The target was a bacterial GIY-YIG domain-containing protein.

Its sequence: MHYVYLLKSEKDGLLYIGYTNDLKRRFAEHNSGLSKATKPRAPFQLVYYEAYKSRADALFREKNLKRYSRSYQELKKRVKGSI

The starting nanobody, numbered sequentially along the chain: QVQLVESGGGLVQAGGSLRLSCAASGRTSSILAMGWFRQAPGKEREFVAAITWKRGVTYYADSVKGRFTISRDNAKNTVYLQMNSLKPEDTAVYYCAALVAPFVDPLEENWYDYWGQGTQVTVSS

The predicted pose of the binder on its target:
């Protein structure tokens, strides 16, 4: 399975979106400081994820969430209690 | 629909100080963080410092830690970069940037939606 996931920084309260095919490993990497992009913002909570059979579908979803505020705003309405 | 105007650049001797300012206007209520990036001639643009708007959490590049201080004035929609103990390697064009995107990495330039035109900082030896 291919995952698009949201983390919330406990330090700054802002979100991070990522893609992975191994969510358990990738989340642990973010929290142990092994990811250069997120190391200064650790620790993180995993607040939401989506699973796709298709890698291409997961990557397309990640791109749309990152680029289009409407895509995120629609998701935010569905997951308000999680973020 | 956020405009950013930098000021405070110039020529300074090594060991000296400068204070950069960046005033934001337009739809400033959407700002989540502001940051400073710099580009030296022939080099890629690099992260310098960032501050988150709501919590005021600061981040610094290792090369400027202890010498530069980022701060904000929320009432004026302005961020400042106090640059102390300046070195010739700090010579660059400094860009202010604003992050309004819902998914944010304040250290990564690709997340910043709005950019100033840049201000030159030159540190002579």

All the structures and outcomes here were computed rather than measured.

The first design carried R55F, in CDR2. Relative to the starting nanobody, it was predicted to disfavor complex formation. The binder's Arg55 had hydrogen-bonded to the backbone of target Glu10 and rested against Asp12. A phenyl ring cannot donate that bond, which may be why no reliable pose emerged. The starting nanobody remained the parent, the best design so far.

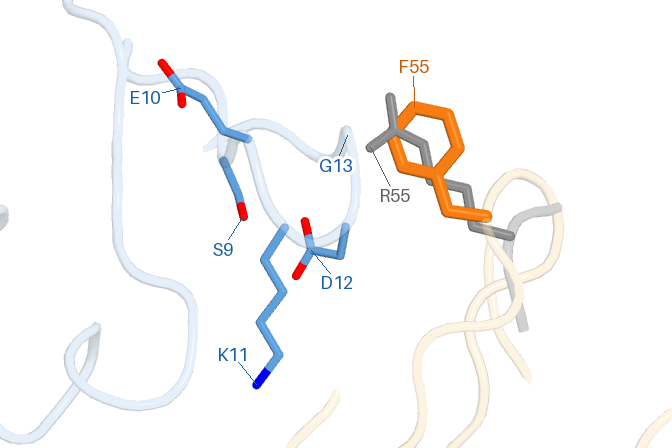
R55F beside target residues Ser9 to Gly13, with the old side chain gray, the new one orange and the target blue. In every panel, a dashed line is a polar contact in that particular model; only those that persist from model to model count as bonds in the text.

With V57G in CDR2 and P102G and D105W in CDR3, the binder was expected to bind more loosely. Its Val57 had lain against target Lys11 and Asp12, and Pro102 against Tyr72, while Asp105 only grazed Ala37 and Arg41. The mutant could not be placed with confidence. The glycines plausibly removed packing and loosened both loops, though no mutation could be blamed individually.

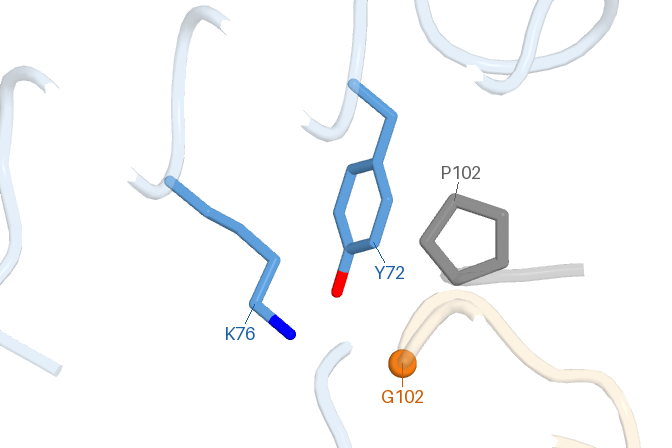
P102G near target Tyr72 and Lys76.

Next came L32I in CDR1, with P106Q and L107G in CDR3. Predicted binding was weaker than the parent's. The binder's Leu32 had just brushed target Leu14, whereas Pro106 sat on Arg41 and Leu107 on Pro40. Losing that nonpolar packing could have mattered, but there was no dependable pose to check.

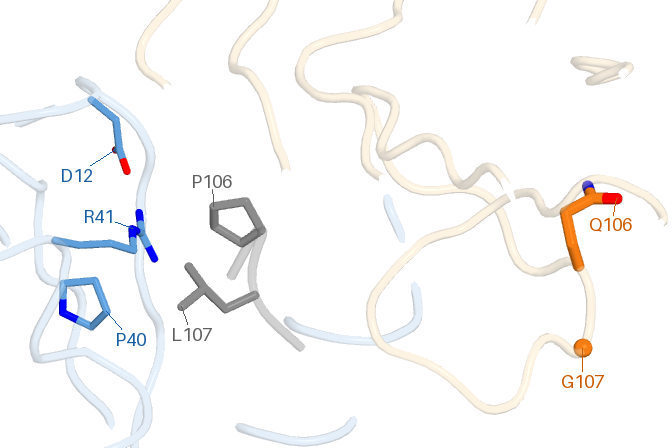
P106Q and L107G, laid onto the parent's pose, near target Asp12, Pro40 and Arg41.

Relative to the parent, A101S in CDR3 seemed to leave modelled complex formation unaffected. Alanine had no steady partner on the target, and serine only skimmed Lys66, so the added hydroxyl apparently had little to do. The parent stayed.

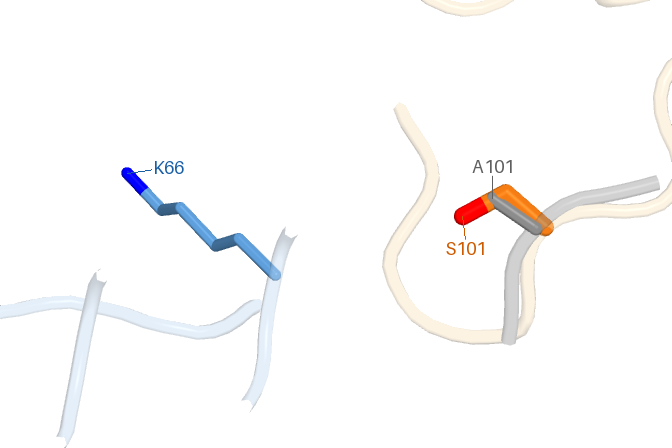
A101S near target Lys66.

With A101S, F103I and V104F together in CDR3, the binder was predicted to bind far more tightly. Its Phe103 had covered target Leu6, Leu15, Ile17, Leu65 and Tyr72, and the smaller Ile103 kept only Ile17. Phe104 retained valine's packing on Leu14 and its backbone hydrogen bond to Arg41, while adding packing on Asp12 and Arg41 and a main-chain hydrogen bond with Leu15.

Elsewhere, the binder's Thr52 met target Asp12, while Tyr59 left Lys11 and Leu107 left Pro40. Since A101S alone had done little, the gain probably involved the other mutations, perhaps through better backbone pairing with the target strand. All three were carried into the new parent.

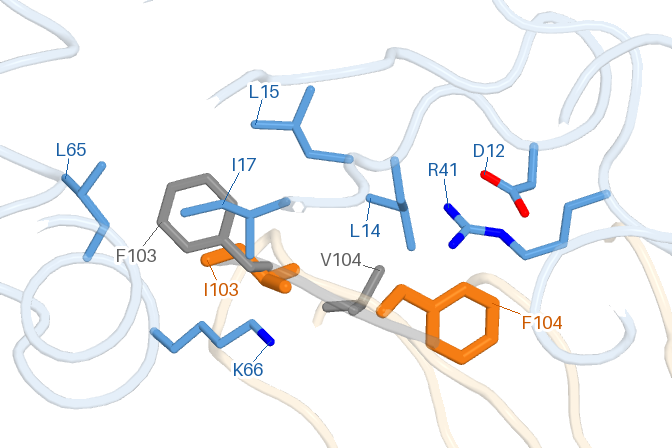
F103I and V104F among target Asp12, Leu14, Leu15, Ile17, Arg41 and Leu65.

The next design, V100A in CDR3, was computed to bind about as strongly as the parent. Neither side chain held a steady target contact, so trimming it presumably cost nothing at the interface. It was not kept.

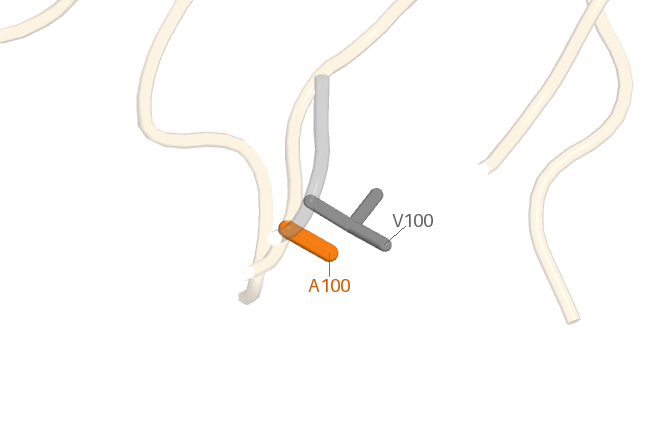
V100A, with no target residue close enough to draw.

Compared with the parent, R55K, V57T and P102F together were predicted to disfavor the complex. Lys55 kept arginine's contacts with target Glu10 and Asp12. Thr57 added a hydrogen bond to the backbone of target Lys11, and Phe102 kept proline's contacts with Leu15 and Tyr72 while reaching Lys76 and Ile83. These contacts did not explain the decline; losing proline's rigidity was one possibility.

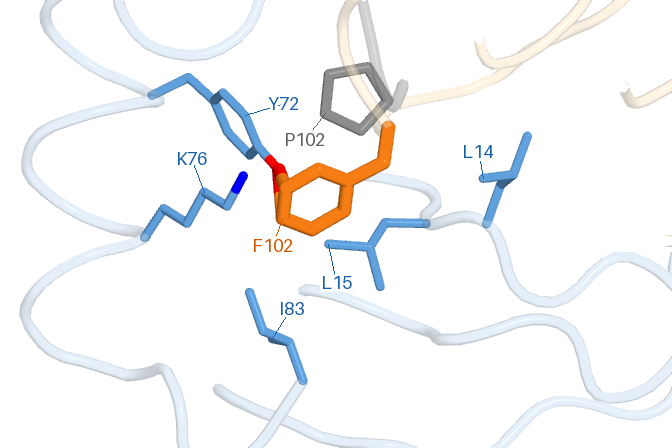
P102F among target Leu14, Leu15, Tyr72, Lys76 and Ile83.

As for V57W, the prediction was looser binding. Like valine, tryptophan lay against target Lys11 and Asp12, and it also hydrogen-bonded to the Lys11 backbone. The large ring may have carried a cost that the contacts did not reveal.

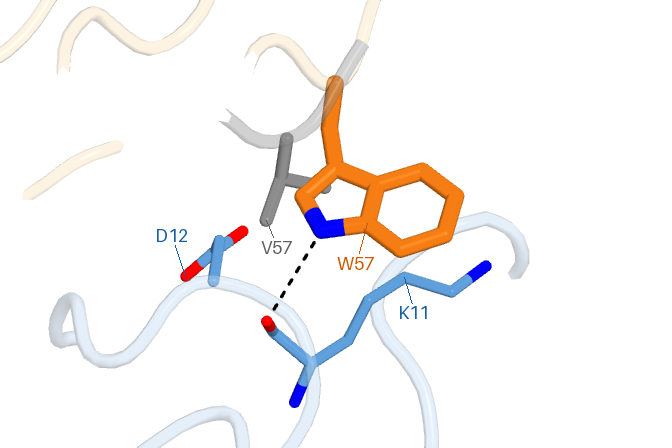
V57W beside target Lys11 and Asp12.

Then came T52I, in CDR2, which was modelled as binding more weakly than the parent. Threonine had touched target Asp12, and isoleucine touched Leu14 as well. The binder's Tyr59 gained target Lys11 and Ile103 gained Leu15, but Phe104 lost Asp12. Perhaps a hydroxyl suited the neighborhood of that acidic residue better than extra hydrocarbon did.

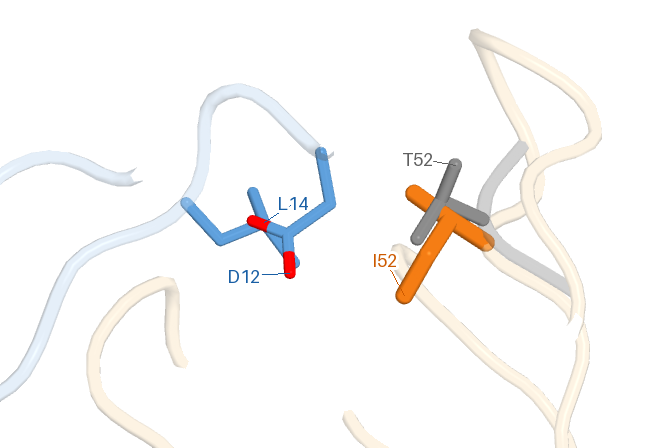
T52I beside target Asp12 and Leu14.

Relative to the parent, R55S and Y59N in CDR2, with D105G in CDR3, were predicted to disfavor complex formation heavily. No trustworthy pose was found. The binder's Tyr59 had hydrogen-bonded to target Asp12 and packed against Asp12, Pro40 and Arg41, while Arg55 held the Glu10 backbone. Shorter side chains probably could not span those distances. Asp105 had only grazed target Ala37, though glycine there might have loosened the loop.

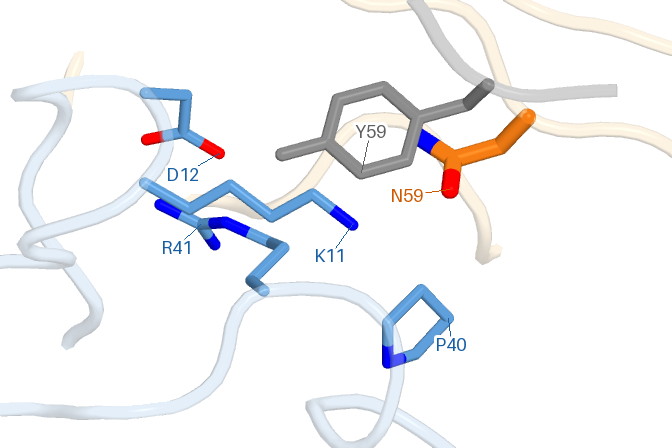
Y59N near target Lys11, Asp12, Pro40 and Arg41.

With R55K, plus L99W and F104E in CDR3, the binder was expected to bind much more loosely, and again its placement was uncertain. Lysine had preserved the contacts of Arg55 in an earlier design. Tryptophan added bulk where Leu99 had scarcely reached target Leu14, and glutamate put a negative charge where Phe104 had met Leu14, Arg41 and the acidic Asp12. That charge was a plausible culprit, but was never tested alone.

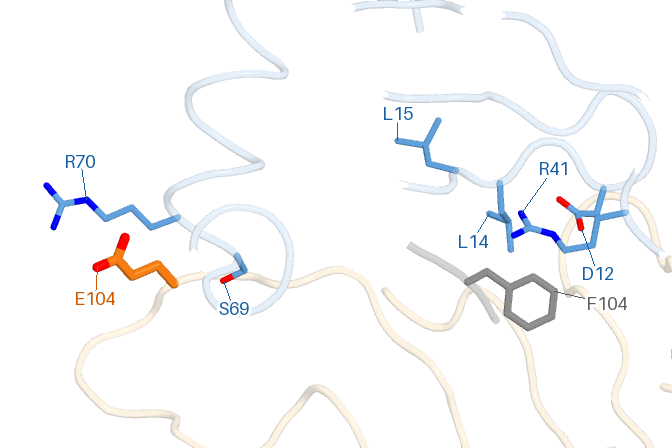
F104E, laid onto the parent's pose, near target Asp12, Leu14, Leu15 and Arg41.

The V57D design had weaker predicted binding than the parent. Aspartate still lay against target Lys11 and Asp12, but the binder's Arg55 lost its hydrogen bond to the Glu10 backbone. The new carboxylate may have been repelled by Asp12 or drawn the arginine aside.

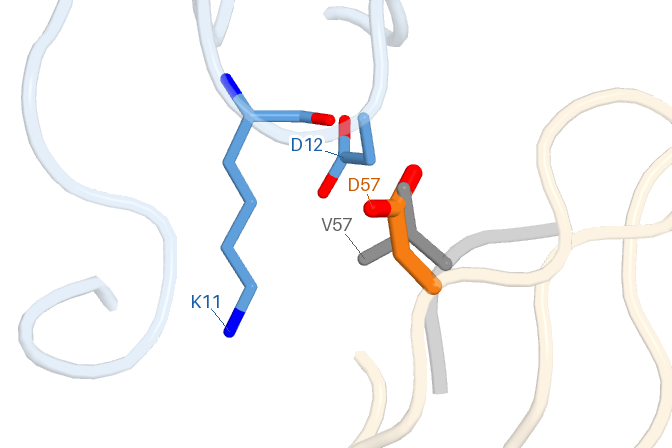
V57D beside target Lys11 and Asp12.

Against the same parent, L99F was computed to disfavor the complex. Leucine's faint contact with target Leu14 gave way to no steady contact, and the binder's Thr52 came off Asp12. The ring may have disturbed the neighboring loops without offering the target anything.

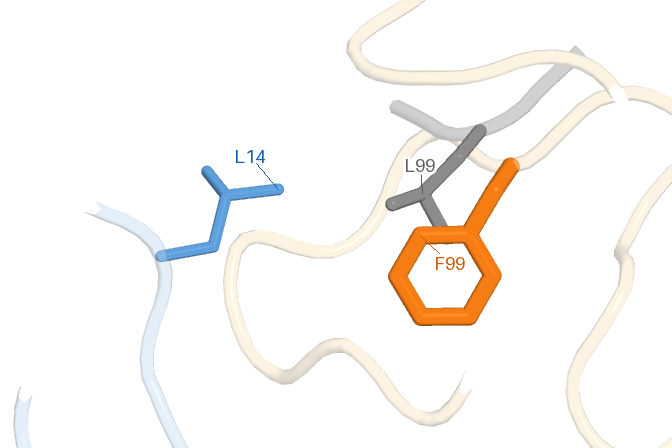
L99F near target Leu14.

With F104T, the binder was predicted to bind more tightly. Threonine gave up the ring's packing on target Asp12 and Arg41, but kept Leu14 and the backbone hydrogen bonds to Leu15 and Arg41. The binder's Ile103 now reached target Leu6 and Leu15, and Tyr59 regained Lys11, although Thr52 lost Asp12. So the ring was dispensable, and a smaller side chain may have let its neighbor settle into the hydrophobic patch. This design became the parent.

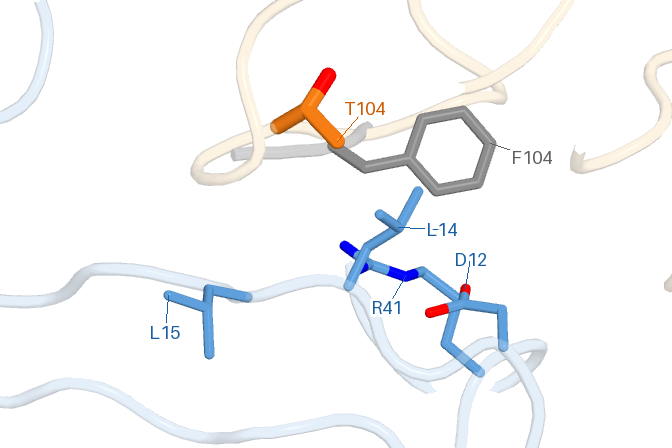
F104T among target Asp12, Leu14, Leu15 and Arg41.

Next were R55H, Y59H and P106R, with far weaker predicted binding than the parent and no convincing pose. The binder's Arg55 had sat near the like charge of target Lys8, but any relief from removing it was evidently outweighed. The histidines may have fallen short of the hydrogen bonds to Glu10 and Asp12, and Arg106 brought a positive charge where proline had rested on target Arg41.

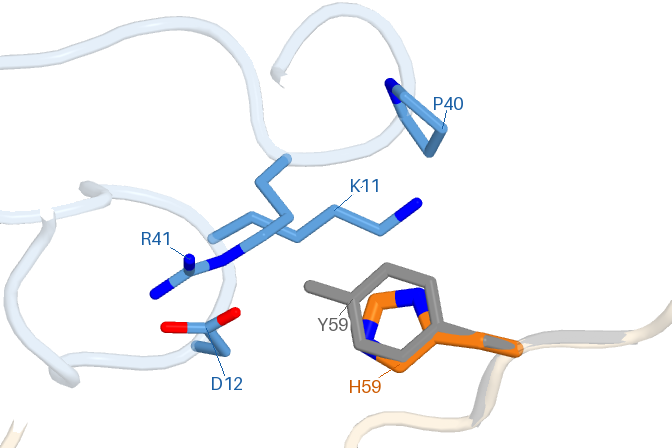
Y59H, laid onto the parent's pose, near target Lys11, Asp12, Pro40 and Arg41.

Relative to the parent, R55K and V57T, with W111G in CDR3, strongly disfavored the modelled complex. Lys55 and Thr57 still held the target loop from Glu10 to Asp12, with threonine adding a bond to the Lys11 backbone. Glycine, however, lost the packing of Trp111 on target Lys66. The binder's Thr104 also lost Leu14 and its hydrogen bonds to Leu15 and Arg41, although Pro102 gained packing on Leu15 and Pro106 on Leu14. Tryptophan may have been bracing CDR3, but its effect was not isolated.

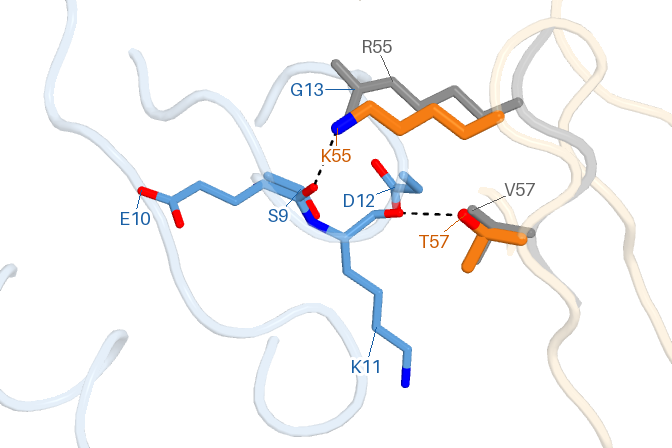
R55K and V57T beside target residues Ser9 to Gly13.

For L107M, the prediction was tighter binding. In the parent, Leu107 rested on target Pro40; methionine kept that contact and extended to Arg41. Its longer, flexible side chain probably lay more easily along both residues. The mutation was carried forward.

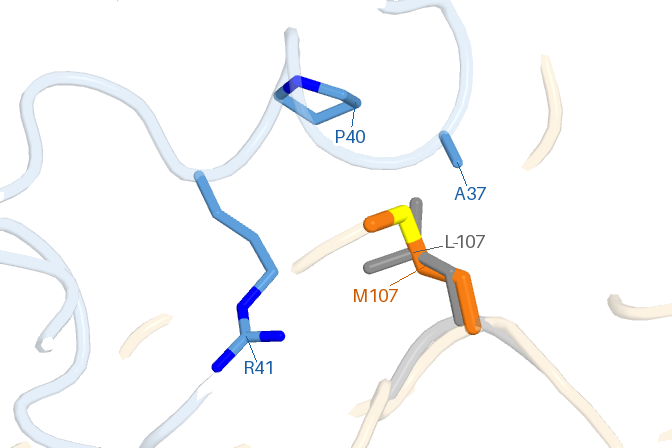
L107M near target Ala37, Pro40 and Arg41.

The design with V100A, P102L and D113F, all in CDR3, was expected to bind more weakly than the parent. Binder positions 100 and 113 had no steady target contact before or after. Leu102 kept proline's main-chain bond with target Leu15 and its contact with Tyr72, and added packing on Leu14 and Leu15, so the contacts did not account for the loss. Since V100A had been neutral earlier, suspicion fell on the other two mutations.

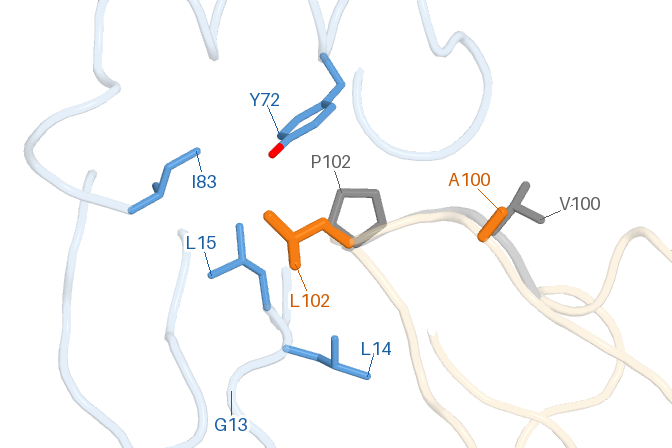
P102L and V100A, with target Gly13, Leu14, Leu15, Tyr72 and Ile83.

The best design overall therefore carried A101S, F103I, V104T and L107M. It was predicted to bind far better than the starting nanobody, with a confidently modelled interface.

Its sequence: QVQLVESGGGLVQAGGSLRLSCAASGRTSSILAMGWFRQAPGKEREFVAAITWKRGVTYYADSVKGRFTISRDNAKNTVYLQMNSLKPEDTAVYYCAALVSPITDPMEENWYDYWGQGTQVTVSS

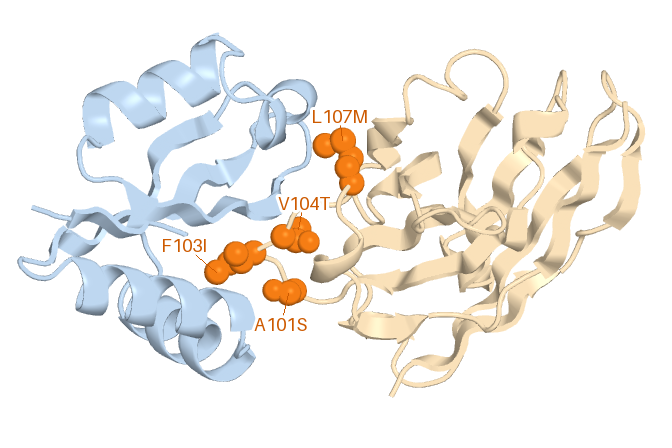
The final complex, with the target pale blue, the binder pale orange and the side chains that differ from the start as orange spheres.

So what did this target want from a binder? The predictions favored a CDR3 whose backbone paired with target Leu15 through positions 102 and 104, and also bonded to Arg41. Around those bonds they favored proline at 102, a hydrophobic residue such as isoleucine at 103 against target Leu6, Leu15, Ile17 and Tyr72, and compact threonine over phenylalanine at 104. The binder's Pro106 and a flexible Met107 covered target Arg41 and Pro40, and Trp111 lay on Lys66.

In CDR2, they favored keeping a long hydrogen-bond donor, Arg55, for the target's loop backbone, a small nonpolar Val57 against Lys11 and Asp12, and Tyr59 bridging Asp12 to Pro40 and Arg41.

They disfavored phenylalanine at binder positions 55 and 99, tryptophan or aspartate at 57, and isoleucine at 52. Less certainly, because the mutations came in groups, they argued against glycine at contact positions, an acid at 104, a base at 106, and replacing Tyr59 or Pro102. Extra contacts alone were a poor guide, since several larger side chains touched more of the target in designs predicted to bind less well.